# Side-chain substitutions in a minibinder against FadM

The target, long-chain acyl-CoA thioesterase FadM from Pseudoalteromonas: MPDKQQFLERFPHACEIKVAWGDMDALQHVNNSMYFKYFEIARIDFFAQAGLFDRLEAEKIGPVLADNYCKYKRPVTFPDTLLIGVSVSEIAEAGFMTHYTVFSCAQKAIVTEGQARVVMFDFKTSQKAPLSDTLRTFLHANEKG

The starting minibinder, 63 residues long: QSFLDDYPHVSLFMYDKDKEKQKKMLDIFEDIVKNLPEDVTGHLYPVYLNGKFIGYELELKKN

The site centres on a target strand, whose Leu65 pairs with binder Ser11 through a backbone hydrogen bond. Around it, the target exposes hydrophobic Ile44, Phe53, Leu56, Val64, Phe121 and Phe123, bordered by charged Asp23, Lys37, Glu40, Glu57 and Lys60. All structures and outcomes here are computed rather than measured, so real binding may differ.

Each mutant is made from, and compared with, the template, meaning the best design so far.

## Mutant 1: positions 15 and 32

Changing tyrosine 15 to valine and isoleucine 32 to lysine is predicted to diminish binding. In the template, binder Tyr15 rests on target Ile44, and Ile32 lies against target Lys60 and Phe123. The mutant cannot be placed reliably, so its contacts are unknown. Valine may fall short of Ile44, or the new lysine may repel Lys60. Neither substitution is kept.

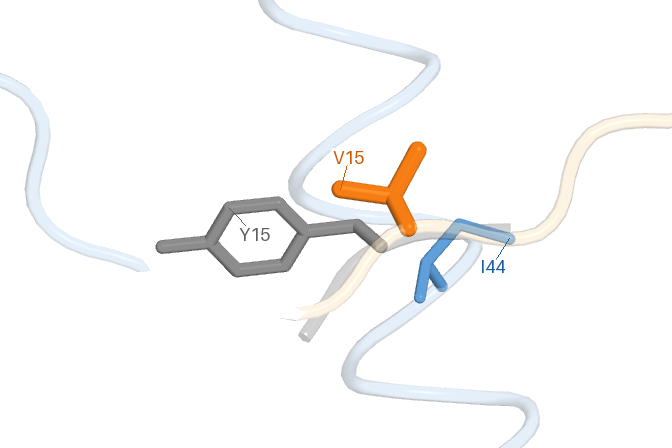
Tyrosine 15 to valine near target Ile44, overlaid on the template's pose, with the old side chain gray, the new one orange and target residues blue. Each close-up shows one of several predicted models, with close polar atoms joined by dashes; the text goes by what most predictions agree on, which may be fewer bonds.

## Mutant 2: positions 28 and 32

Isoleucine 28 to glutamate, with isoleucine 32 to alanine, sharply diminishes predicted binding. Binder Ile28 normally meets target Leu56, Glu57 and Lys60, while Ile32 reaches Lys60 and Phe123. No dependable pose emerges for the mutant. Plausibly, glutamate is unwelcome beside a leucine and another acid, though alanine's share cannot be separated. The template stays.

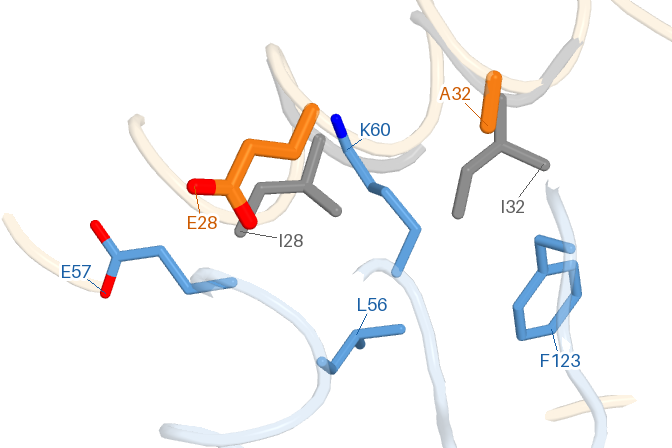
Isoleucine 28 to glutamate and isoleucine 32 to alanine, overlaid on the template's pose beside target Leu56, Glu57, Lys60 and Phe123.

## Mutant 3: positions 31 and 50

Together, aspartate 31 to glutamate and asparagine 50 to histidine are predicted to boost binding. Binder Glu31 preserves the salt bridge to target Lys60. His50 retains asparagine's contact with target Ala20 and hydrogen bond to Asp23, and now also lies against Asp23. Elsewhere, binder Phe3 gains a backbone hydrogen bond to target Ser126, while some packing is lost. The ring's broader surface may help, but neither substitution is tested alone. Both enter the template.

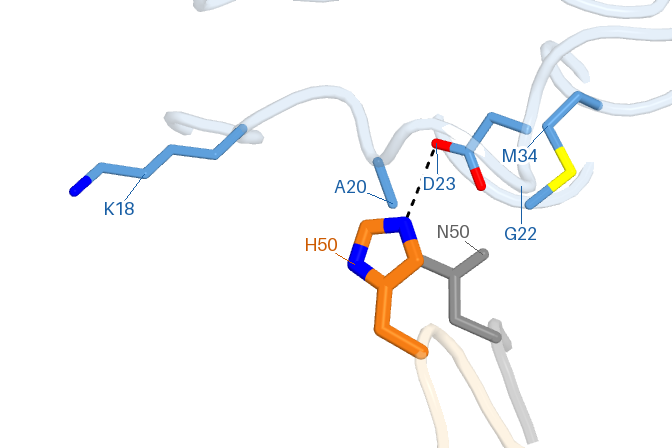
Asparagine 50 to histidine, with target residues including Ala20 and Asp23.

## Mutant 4: positions 12 and 48

Predicted binding diminishes on changing leucine 12 to valine and tyrosine 48 to tryptophan. The shorter Val12 keeps target Pro63 and Phe123 and picks up Val64, but no longer reaches Leu56. Binder Trp48 only grazes target Lys37, where tyrosine made a backbone hydrogen bond. Either loss could be responsible, and the pair is dropped.

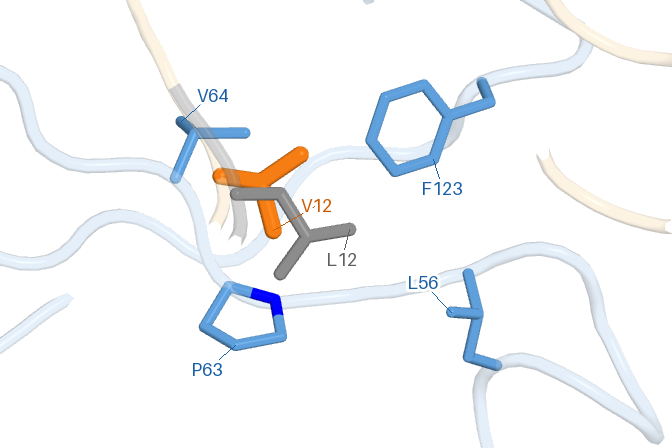
Leucine 12 to valine among target Leu56, Pro63, Val64 and Phe123.

## Mutant 5: positions 31 and 57

The binder substitutions glutamate 31 to proline and glutamate 57 to lysine are expected to diminish binding. Lys57 turns a like-charge encounter with target Glu40 into a salt bridge. However, Pro31 gives up the bridge to target Lys60, and binder Lys24 loses its own to target Glu57. Proline lacks the amide hydrogen a helix relies on, so it may cost more than the new charge pair returns. Neither is retained.

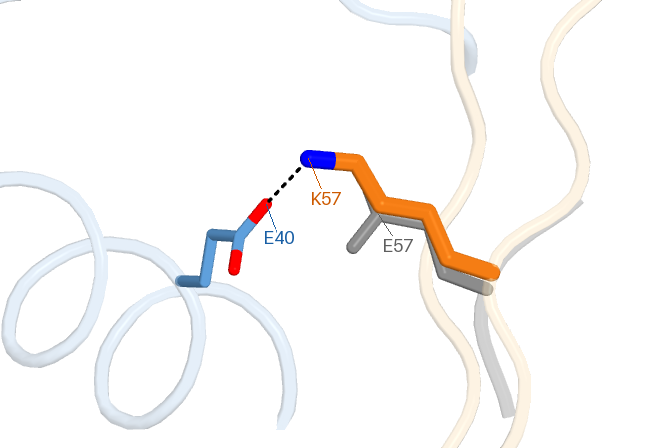
Binder glutamate 57 to lysine beside target Glu40.

## Mutant 6: positions 2 and 54

Serine 2 to glutamine plus isoleucine 54 to phenylalanine diminishes modelled binding. Gln2 loses serine's hydrogen bond to the target Ser126 backbone, and neighbouring binder Gln1 and Phe3 lose their backbone bonds too. Phe54 contacts target Ile41 as isoleucine did. A loosened N-terminus or the ring's bulk could explain the result. The template is unchanged.

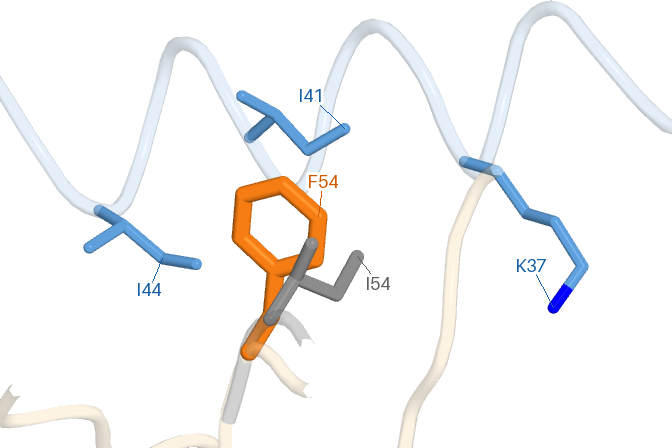
Isoleucine 54 to phenylalanine near target Lys37, Ile41 and Ile44.

## Mutant 7: positions 11 and 50

With serine 11 to asparagine and histidine 50 to lysine, binding is predicted to diminish greatly. Asn11 maintains the backbone pairing with target Leu65. Lys50 still touches target Ala20 but leaves Asp23, bonding instead to the Lys18 backbone. Binder Gln1 and Tyr48 also lose hydrogen bonds. Histidine may fit this loop better than a long, flexible cation, although Asn11 could contribute. Both are discarded.

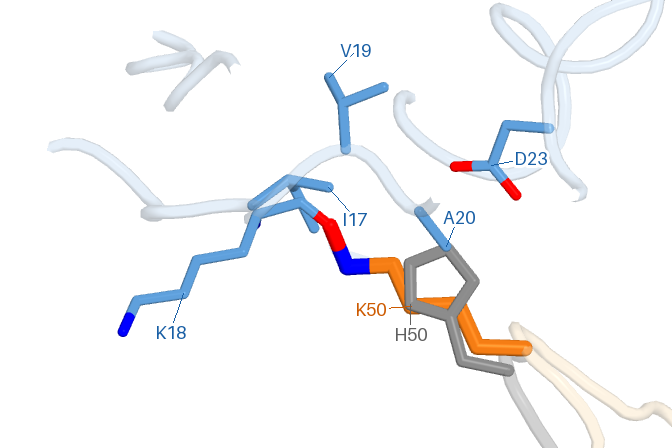
Histidine 50 to lysine, with target residues including Lys18, Ala20 and Asp23.

## Mutant 8: positions 7 and 54

Combining tyrosine 7 to methionine with isoleucine 54 to tyrosine is predicted to diminish binding. The positions keep their respective target partners, Ala66 and Ile41, so local contacts do not explain the outcome. Hydrogen bonds from binder Gln1, Ser2 and Tyr48 disappear while new packing appears elsewhere, suggesting a shifted fit. The template stands.

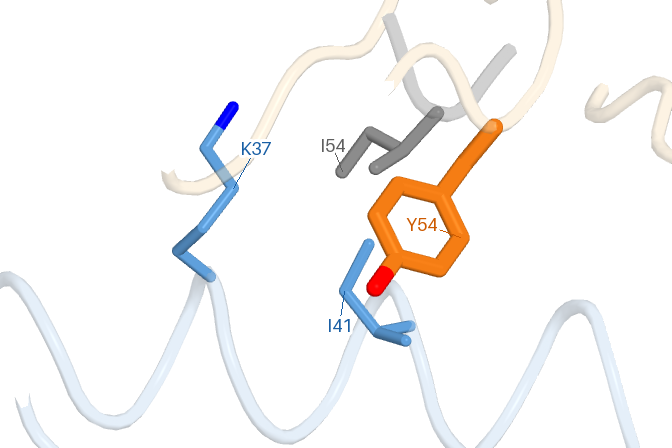
Isoleucine 54 to tyrosine next to target Lys37 and Ile41.

## Mutant 9: position 32

Isoleucine 32 to serine leaves predicted binding about the same. Ser32 still touches target Phe123. Binder Leu58 and Leu60 gain contacts with target Phe123 and Phe121 respectively, while N-terminal hydrogen bonds are lost. A large hydrophobic residue seems dispensable here, which points toward position 28 as the likelier problem in mutant 2. The template keeps isoleucine.

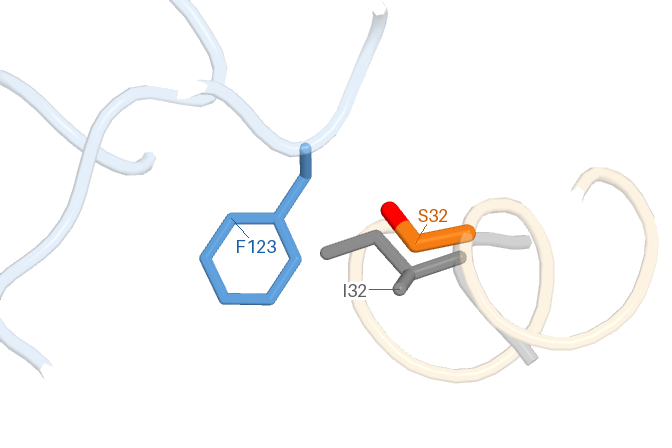
Isoleucine 32 to serine beside target Phe123.

## Mutant 10: position 49

Changing leucine 49 to tyrosine makes little difference to computed binding. Leucine sits against target Lys37 and Ile41. Tyrosine touches target Ile17, Asp23, Tyr38 and Ile41, and hydrogen bonds to Asp23 and the Lys18 backbone. Losing the Lys37 contact and binder Tyr48's bond to it may offset those gains, as may stripping water from the hydroxyl. Leucine stays.

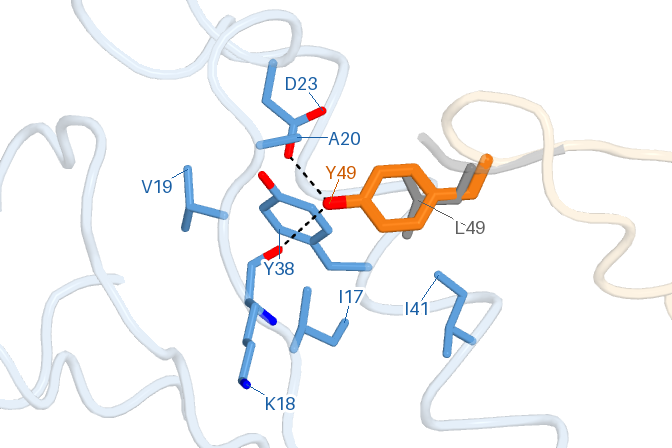
Leucine 49 to tyrosine, with target residues including Ile17, Lys18, Asp23, Tyr38 and Ile41.

## Mutant 11: position 12

On its own, leucine 12 to methionine is predicted to boost binding. Met12 holds leucine's contacts with target Leu56, Pro63 and Phe123, and adds Gly62. A longer, unbranched chain can probably settle closer to the backbone that glycine leaves exposed. This agrees with the shorter valine losing Leu56 in mutant 4. Methionine joins the template.

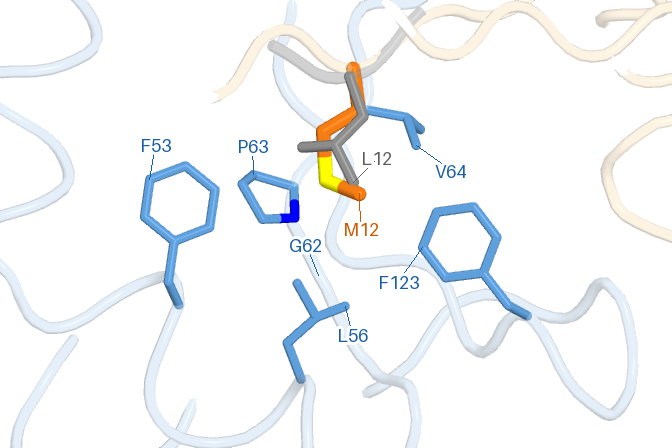
Leucine 12 to methionine, with target residues including Leu56, Gly62, Pro63 and Phe123.

## Mutant 12: positions 6 and 25

Aspartate 6 to glutamate and methionine 25 to isoleucine jointly boost predicted binding. Position 6 has no lasting target contact in either form. Ile25 sits against target Phe53, which methionine only brushed. Binder Lys21 also gains Phe53, while Met14 gains target Leu56 and Tyr15 gains target Ile44. Closer packing around Phe53 is the likely explanation, though the substitutions are not separated. Both are carried forward.

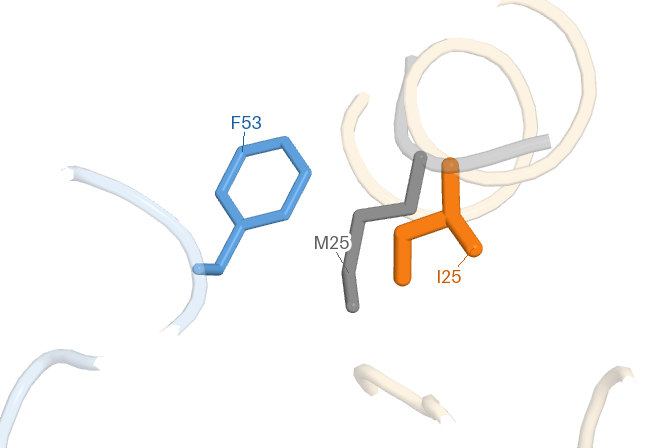
Methionine 25 to isoleucine beside target Phe53.

## Mutant 13: position 13

Enlarging phenylalanine 13 to tryptophan is expected to diminish binding. Both rings lie on target Glu40 and Ile44, but binder Lys21, Val47 and Leu49 lose touch with target Phe53, Lys37 and Tyr38 respectively. The bigger ring may nudge the surrounding interface apart without finding a new partner of its own. Phenylalanine remains.

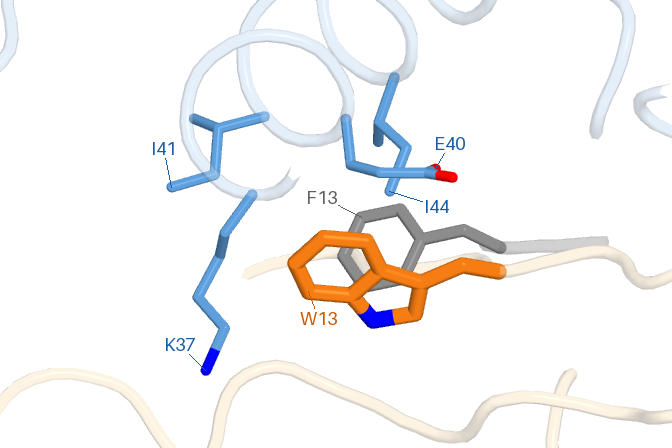
Phenylalanine 13 to tryptophan near target Lys37, Glu40, Ile41 and Ile44.

## Mutant 14: position 2

Serine 2 to aspartate has essentially no effect on modelled binding. In this template, serine only skims target Ser126 and Gln127, and aspartate makes no persistent contact. There is apparently little for this side chain to lose. The substitution is not adopted.

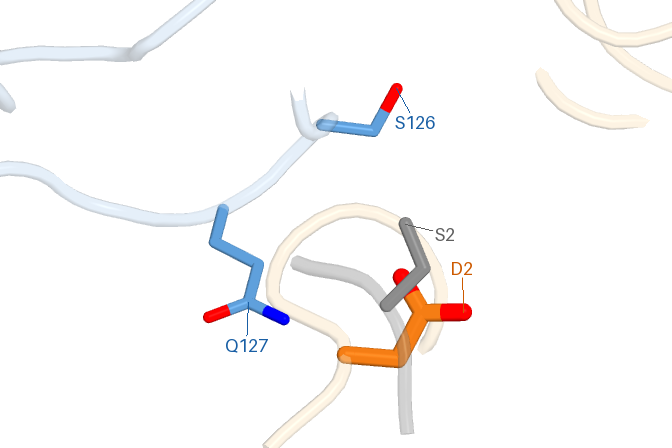
Serine 2 to aspartate near target Ser126 and Gln127.

## Mutant 15: position 13

After changing phenylalanine 13 to threonine, predicted binding holds roughly steady. Thr13 still contacts target Glu40 and Ile44 and adds a hydrogen bond to Glu40, which may compensate for its smaller surface. Alongside mutant 13, this suggests that the partly polar patch tolerates a smaller residue more readily than a larger one. The template retains phenylalanine.

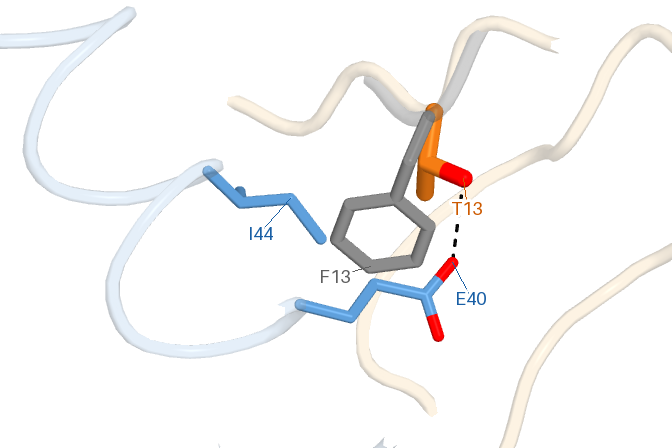
Phenylalanine 13 to threonine beside target Glu40 and Ile44.

## Mutant 16: position 10

Lengthening valine 10 to leucine is predicted to boost binding. Valine touches only target Val64, whereas leucine also reaches Ala66 and Phe121. The extra carbon appears to fill spare room over the target's sheet, shielding more nonpolar surface from water. Leu10 becomes part of the template.

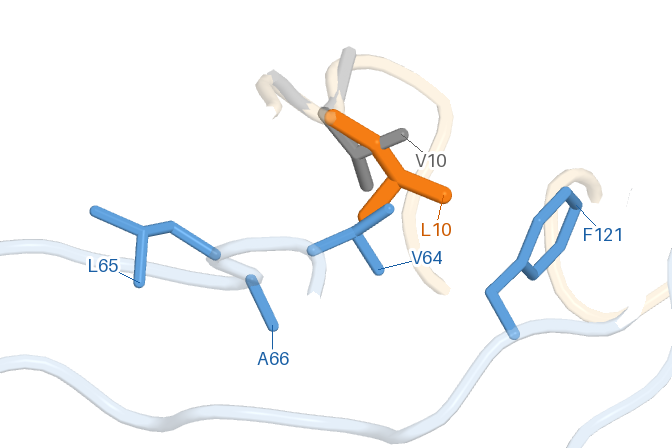
Valine 10 to leucine among target Val64, Leu65, Ala66 and Phe121.

## Mutant 17: positions 28 and 60

Isoleucine 28 to alanine, paired with leucine 60 to lysine, strongly diminishes expected binding. In the template, Ile28 spans target Phe53, Leu56, Glu57 and Lys60, and binder Leu60 rests on target Phe123. The mutant's placement is too uncertain to assign contacts. Alanine presumably leaves a gap under the helix, while lysine brings charge to an aromatic patch. Neither is kept.

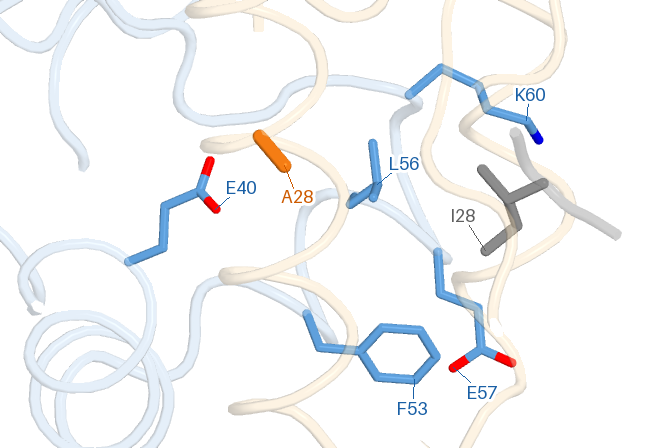
Isoleucine 28 to alanine, overlaid on the template's pose with target residues including Phe53, Leu56, Glu57 and Lys60.

## Mutant 18: position 14

Methionine 14 to phenylalanine leaves computed binding much as it was. The ring keeps methionine's contacts with target Leu52, Phe53, Leu56 and Pro63, and adds Ile44. Methionine may already fill this hydrophobic pocket adequately, and it stays in the template.

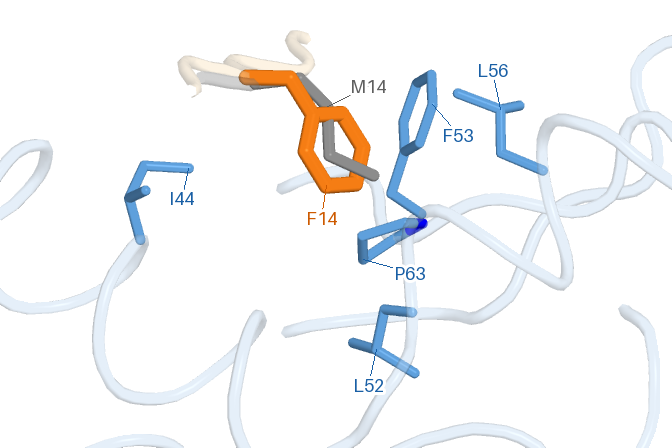
Methionine 14 to phenylalanine among target Ile44, Leu52, Phe53, Leu56 and Pro63.

## The final design

The best design overall is mutant 16: QSFLDEYPHLSMFMYDKDKEKQKKILDIFEEIVKNLPEDVTGHLYPVYLHGKFIGYELELKKN

It differs from the start at Glu6, Leu10, Met12, Ile25, Glu31 and His50. Its predicted binding is far better than the starting design's, and its interface is modelled with confidence.

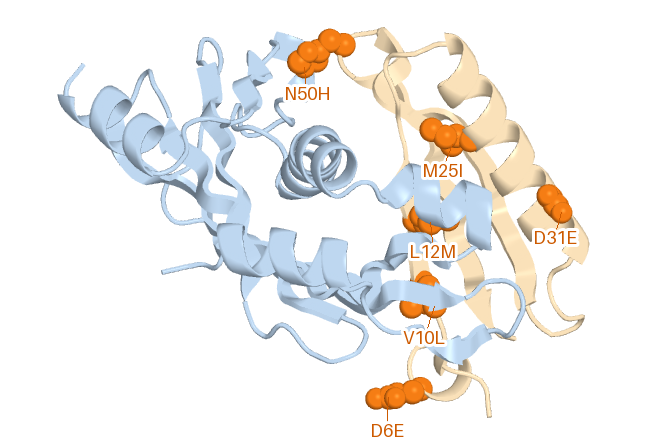
The final complex, with the target pale blue, the binder pale orange and the side chains that differ from the start as orange spheres.

## What FadM wants from a binder

The predictions favor a binder strand paired with target Leu65 and carrying hydrophobic side chains with enough reach. These are leucine at 10 for target Val64, Ala66 and Phe121, methionine at 12 between target Leu56 and Phe123, and methionine or phenylalanine at 14. Binder Phe3 extends this surface onto target Val119 and Phe121.

On the binder helix, they favor isoleucines at 25 and 28 against target Phe53, flanked by Lys24 and Glu31 pairing with target Glu57 and Lys60. Histidine at 50 appears to suit target Ala20 and Asp23. Position 13 accepts phenylalanine or threonine, and positions 2, 32 and 49 allow some variation.

The clearest thing to avoid is tryptophan at 13. Paired substitutions also argue, less directly, against a small or charged residue at 28, valine at 12, proline at 31, lysine at 32, 50 or 60, and aromatic rings at 54. Added contacts do most for predicted binding when they extend hydrophobic packing and leave the surrounding fit intact.